The target is chemotaxis protein methyltransferase CheR2.

Target sequence: MAFTYFFRDMHTLELIIKHVVPYIAGRSKVRVWDAGCAMGPEPYSLAMLFAENLGHFAFRNFHIDATDLDASNQFGKSICEGVYKEDALRRIPRDYFKKYFQPDGMSGCFKINELIRSKVFYQRHDLLSLQPVGYGFSLVLCKNVLLHFQPSERIEVIKMFHGALAPGGYFAMEQTQKMPQEIEHLFEQVTSDGQLFRKSV

Starting minibinder sequence: NPPKVIIEDVEDDEHYERHRPALERIVEAAERNPGEIVEERYVFEGKRYLVAGFHLRDKGEDYITVDLNLLLRQ

Backbone model:
Amino acid sequence: MAFTYFFRDMHTLELIIKHVVPYIAGRSKVRVWDAGCAMGPEPYSLAMLFAENLGHFAFRNFHIDATDLDASNQFGKSICEGVYKEDALRRIPRDYFKKYFQPDGMSGCFKINELIRSKVFYQRHDLLSLQPVGYGFSLVLCKNVLLHFQPSERIEVIKMFHGALAPGGYFAMEQTQKMPQEIEHLFEQVTSDGQLFRKSV
Amino acid sequence: NPPKVIIEDVEDDEHYERHRPALERIVEAAERNPGEIVEERYVFEGKRYLVAGFHLRDKGEDYITVDLNLLLRQ
């Protein structure tokens, strides 16, 4: 069974913050696409990191479109409720946990606060449809998803992400995924220590 | 000094122990190949897995990230 947790692959998340925050500084709309969001820890982790690194104005207009195939239609309820058992929260930095989570009535369950929960918008979506969920994204994040696709499918999905990005927008994958050689020219890899790319002009 | 190993996809200690041989193989392969993505596909208990590793040795960083994934498609 595939499984995720809060602040998974913190190195990649820190690289995203380092490069994307300066790019979106001064923008009136900030759209992020988290493709393959599972039960919600990843988009919420990203929202918390942006909350800590954006000014008040920029974060007010910050939105994450969180998508997953969710074939059994089970993830949306969990994501929208934002309630997690303590075991799922064990890797959250202490200051983030204190700031962004509250007890949820039951022993060992905690709910993410409304500031963060209100920034994540879930919908079911099949990446292999090659239909983007929107355009003008400042960041597309797709971690631990492309490994399930055939090489030709990965190429087509990444090309769809490229088309969905705003000019100069960023695309990120897990550290253990590589950009297919056939489409490397569509992006500039912005650091040697992560799979973070900027759309070429 | 061996690099720090960060295992991103192991749910708990029992899950780690069940996959320990594959995790150890990928760590050894990554350690020998800094800056390269290493992968192994294997079958365990009737399910297909992909284990991948990346050894970052740059600018004072020296760690190996390991991802273990259940493959959901044939």

Every structure and every verdict on binding here comes from computation, not measurement.

## Mutant 1

The Leu70→Phe, Leu72→Phe variant is predicted to bind the target about as well as the starting design, our first template. On the binder's fourth strand, Leu70 grazes target Met1 and His148, and its replacement grazes only His148. Loop position 72 rests against that histidine with either side chain. The rings find no new partners, so we keep the template.

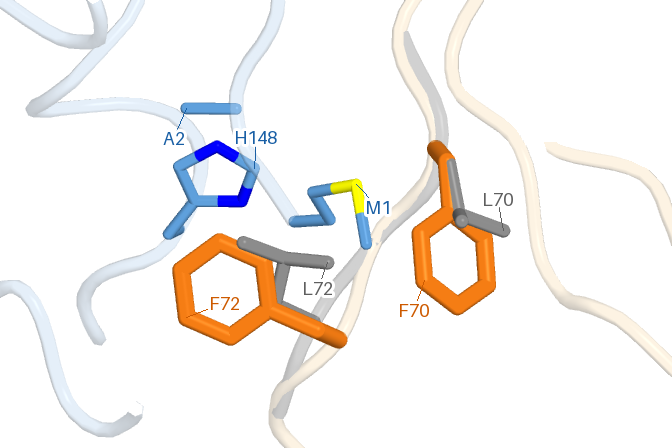
Leu70→Phe and Leu72→Phe, with old side chains in gray, new ones in orange, and target Met1, Ala2 and His148 in blue. In every panel, a dashed line is a polar contact in that particular model; the text goes by what most predictions agree on, which may be fewer bonds.

## Mutant 2

With Glu39→Ser and Leu70→Met, the modelled association seems to hold. On the second strand, serine gives up the glutamate's faint contact with target Thr176, while methionine only brushes target His148. Both original side chains are marginal, so there is probably little to lose.

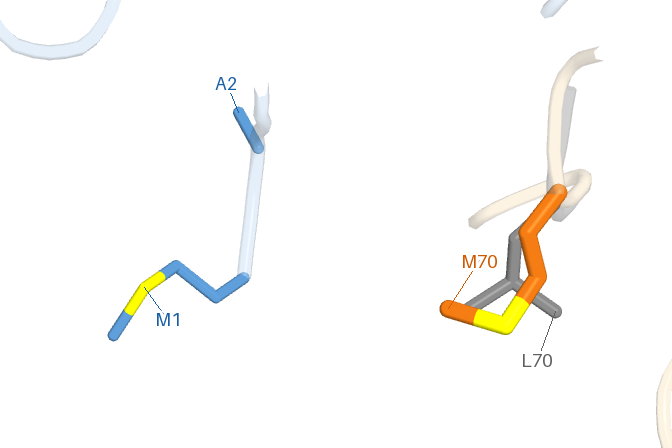
Leu70→Met beside target Met1 and Ala2.

## Mutant 3

Now Ile37→Pro: predicted binding stays put. This loop isoleucine lies against target Thr176, Gln177 and Lys178. Proline lets go of Lys178, but binder Glu36 forms a salt bridge to it, and binder Phe54 settles against target Gln175 and Thr176. Those gains may offset the loss.

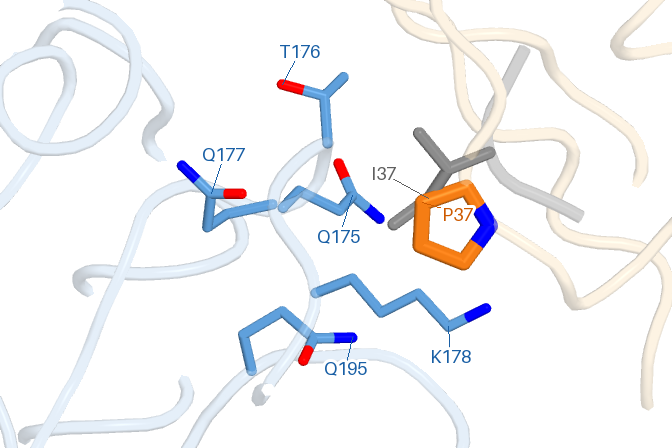
Ile37→Pro with target Thr176, Gln177 and Lys178.

## Mutant 4

Arg73→Pro is computed to be an affinity-neutral change. The arginine, in the binder's tail, leans on target His148 and pairs with the negative charge of target Glu153. Proline makes no lasting contact, which suggests that this salt bridge contributes little overall.

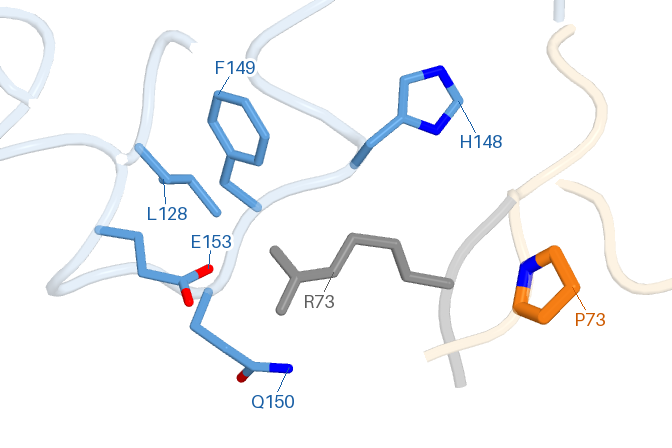
Arg73→Pro near target His148, Phe149 and Glu153.

## Mutant 5

The Asp67→Thr variant is expected to bind about as well as the template. On the fourth strand, aspartate forms a salt bridge with target Arg8 and a hydrogen bond with target Thr176. Threonine loses the bridge but keeps the bond and nestles against Thr176. Elsewhere, binder Glu11 gains a backbone hydrogen bond to target Arg91, while binder Glu8 loses a hydrogen bond to target Tyr5. It looks like an even trade.

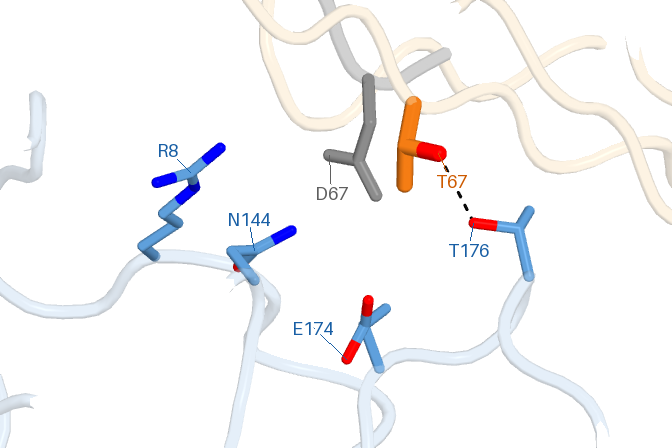
Asp67→Thr among target Arg8, Asn144 and Thr176.

## Mutant 6

With Ile7→Tyr and Ile37→Pro, the predicted association seems unchanged. On the first strand, tyrosine drops the isoleucine's light contacts with target Tyr5 and Arg91. Proline again releases target Lys178 as binder Phe54 meets target Gln175 and Thr176. Binder Glu8 and Glu11 also lose contacts, with no evident net cost. Our template is still the starting design.

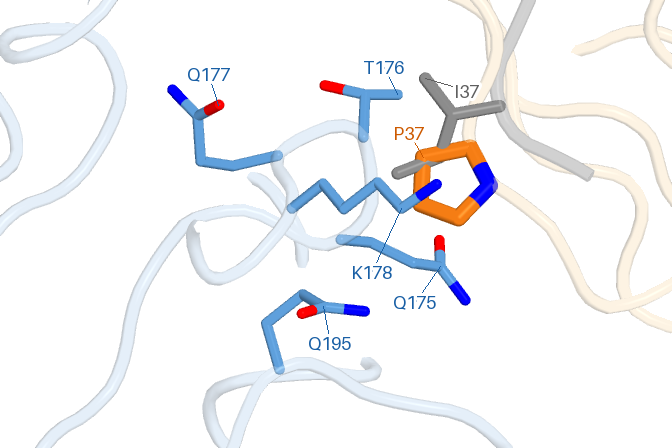
Ile37→Pro alongside target Gln175 through Lys178.

## Mutant 7

Next, Leu56→Tyr: predicted binding goes up sharply. On the third strand, leucine reaches only target Asp193, whereas tyrosine also lies against target His11 and Gln175. A broad ring with a polar tip plausibly suits this polar patch better than a purely greasy side chain does.

Around it, binder Phe54 now meets target Gln175 and Asp193, and binder Ile37 reaches target Gln195, although binder Asp58 loses its hydrogen bond to target Ser192. This single edit earns the credit, and the mutant becomes our template.

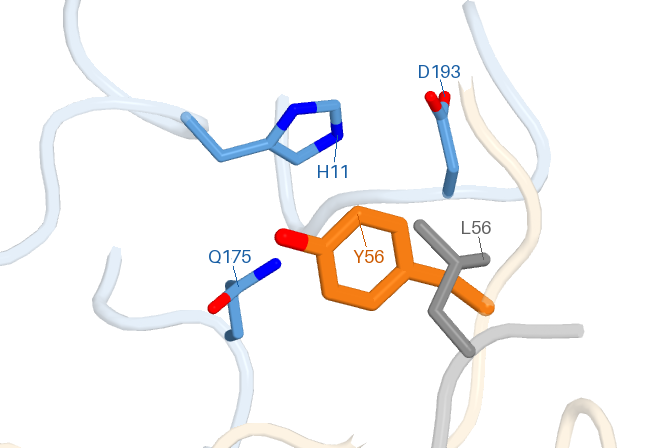
Leu56→Tyr with target His11, Gln175 and Asp193.

## Mutant 8

Ile37→Met with Asp67→Phe is predicted to be a strongly affinity-reducing change. In the template, Ile37 lies along the target's Thr176 loop, while Asp67 pairs with target Arg8 and hydrogen-bonds to target Asn144. The mutant cannot be placed reliably, so we have no new contacts to read. A bulky, nonpolar ring may fit poorly among the aspartate's polar partners, but either edit could be responsible.

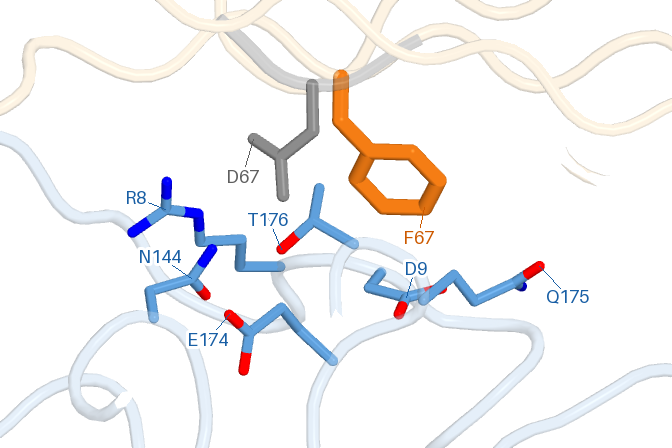
Asp67→Phe with target Arg8, Asn144 and Thr176.

## Mutant 9

The Phe54→Ile, Arg73→Val variant is predicted to bind worse. On the third strand, isoleucine keeps the phenylalanine's contact with target Gln175 but misses Asp193. Valine loses the arginine's hold on target His148, Phe149 and Glu153, and packing also thins at binder Ile37, Leu50 and Asp67. Since proline is tolerated at 73, I suspect the missing ring at 54, though no mutant isolates it.

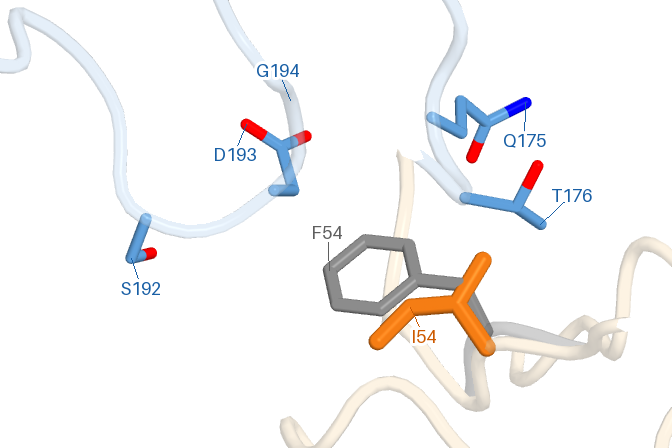
Phe54→Ile near target Gln175 and Asp193.

## Mutant 10

With Ile37→Tyr and Asp58→His, the modelled association seems to deteriorate badly. Tyrosine stays on the target's Thr176 loop but loses Gln195, and binder Phe54 slips off target Gln175. On the third strand, histidine keeps the contact with target His11, removes a negative charge near target Glu14 and Asp193, and hydrogen-bonds to the latter. That sounds helpful, so the contacts do not readily explain a drop this large.

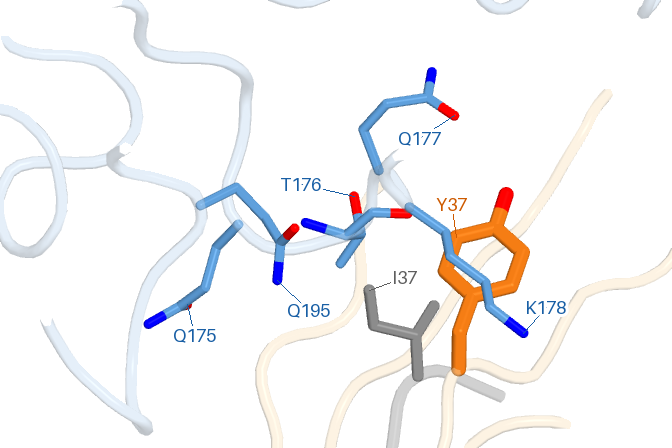
Ile37→Tyr with target Thr176, Gln177, Lys178 and Gln195.

## Mutant 11

Take Arg73→Phe: computed binding stays level. The ring covers target His148 and Phe149, as arginine does, but cannot form the salt bridge to target Glu153. Once again, that charge pair appears dispensable.

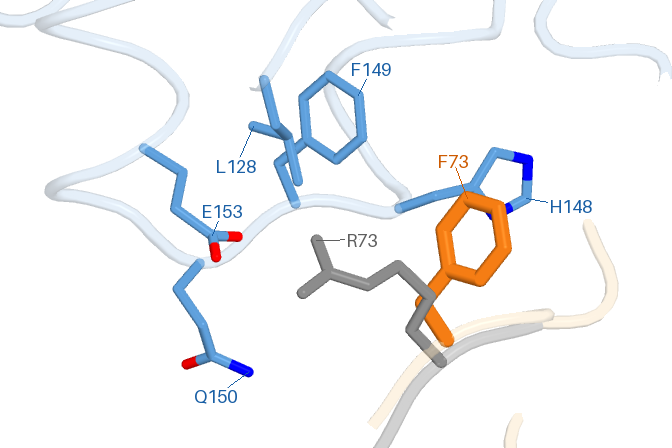
Arg73→Phe beside target His148, Phe149 and Glu153.

## Mutant 12

Val10→Phe is neutral for predicted affinity. This loop valine only skims target Phe3, while phenylalanine sits against target Phe3, Tyr5 and Arg91. Aromatic and arginine neighbours are reasonable company for a ring, yet the extra contact brings no clear benefit.

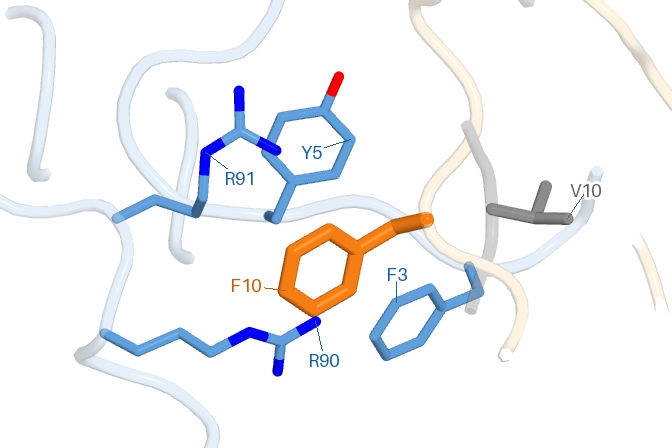
Val10→Phe among target Phe3, Tyr5, Arg90 and Arg91.

## Mutant 13

The Asn69→Asp variant is expected to bind about as well as the template. These similarly shaped side chains both rest on target Leu147 from the fourth strand. Binder Val10 gains packing around target Tyr5, while binder Asp67 loses its hydrogen bond to target Asn144. The added charge seems tolerated.

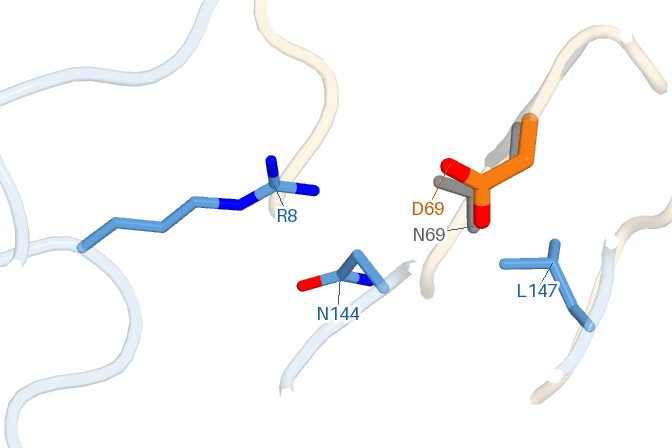
Asn69→Asp with target Arg8, Asn144 and Leu147.

## Mutant 14

With Val10→Ile and Tyr56→Lys, the predicted association seems to weaken greatly. Binder position 10 stays marginal, brushing target Arg91 instead of Phe3. Lysine keeps target Asp193 but abandons His11 and Gln175, and the supporting contacts of binder Phe54 disappear. This largely undoes the packing that tyrosine brings, so position 56 is the likelier cause, even with a positive charge now beside an aspartate.

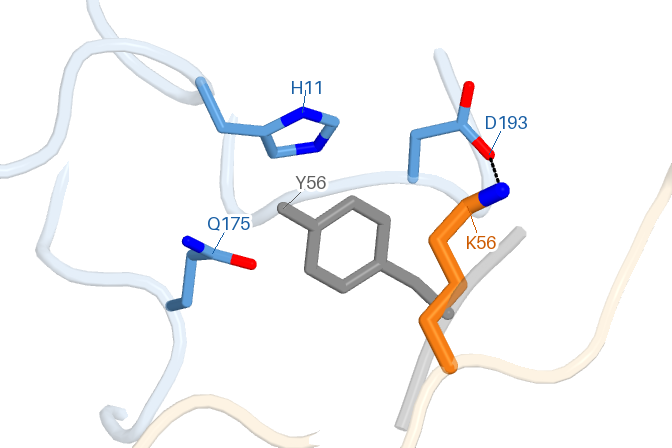
Tyr56→Lys with target His11, Gln175 and Asp193.

## Mutant 15

Consider Glu39→Asp with Leu70→Glu: predicted binding falls steeply. In the template, these positions only graze target Thr176 and His148, respectively, and the mutant yields no trustworthy bound arrangement. Both positions accept uncharged replacements, so the added charge at 70 or aspartate's poor fit to a strand might matter, but the contacts cannot tell us.

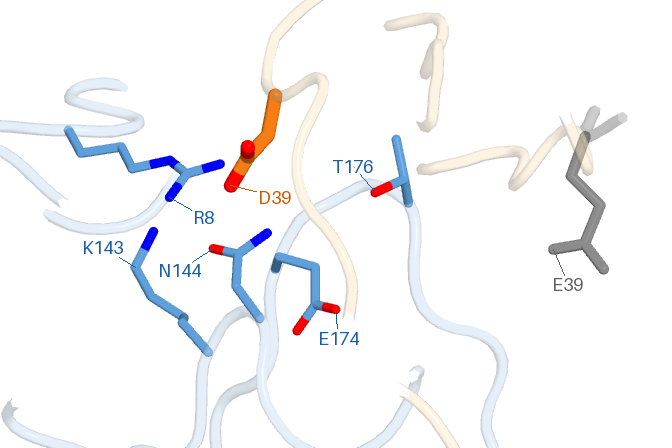
Glu39→Asp, laid onto the template's pose, with target Arg8, Lys143, Glu174 and Thr176.

## Mutant 16

Asp9→Gly with Leu70→Arg is computed to be a strongly affinity-enhancing change. In the template, loop residue Asp9 only skims target Phe3 and Tyr5, whereas glycine makes a backbone hydrogen bond to Tyr5. Further backbone bonds join binder Val10 and Glu11 to target Arg91, and binder Leu68 to target Arg8. Binder Glu8 also stops crowding the like charge of target Asp9.

Arginine, like leucine, hardly reaches target His148. Glycine's flexibility may let the loop settle, but both edits make the binder less negative, and we cannot divide the credit. Both go into the template.

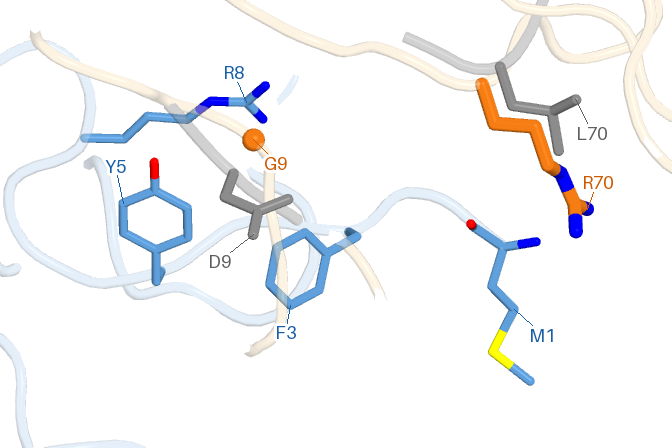
Asp9→Gly and Leu70→Arg with target Met1, Phe3, Tyr5 and Arg8.

## What this target wants

The best design overall carries Asp9→Gly, Leu56→Tyr and Leu70→Arg. It is predicted to bind far better than the start, with a confidently modelled interface.

Final sequence: NPPKVIIEGVEDDEHYERHRPALERIVEAAERNPGEIVEERYVFEGKRYLVAGFHYRDKGEDYITVDLNRLLRQ

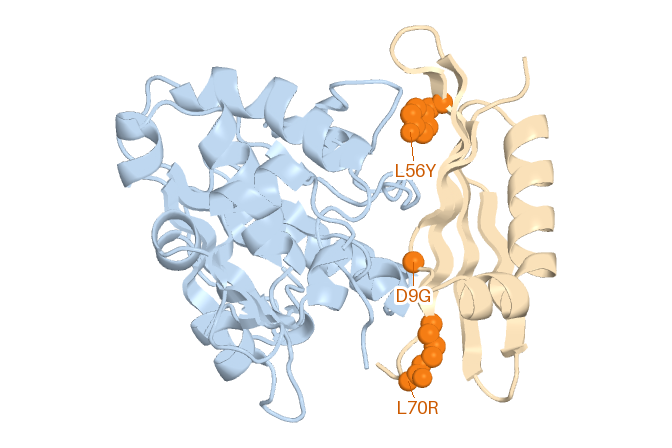
The whole final complex, with the target pale blue, the binder pale orange, and side chains that differ from the start as orange spheres.

The predictions favor aromatic side chains on the binder's third strand, facing target His11, Gln175 and Asp193: most clearly tyrosine at 56, and probably phenylalanine at 54. They also favor glycine at 9 together with arginine at 70, with the binder's loop backbone bonded to target Tyr5, Arg90 and Arg91.

Around these, the favored design keeps small polar residues at 67 and 69, near target Arg8 and Asn144, and a compact nonpolar residue at 37 against the target's Thr176 loop. Binder positions 10, 72 and 73 appear more forgiving.

The predictions argue against losing either aromatic ring. They also suggest caution with methionine or tyrosine at 37, aspartate at 39, histidine at 58, phenylalanine at 67 and glutamate at 70, though each of those warnings rests on a pair of edits.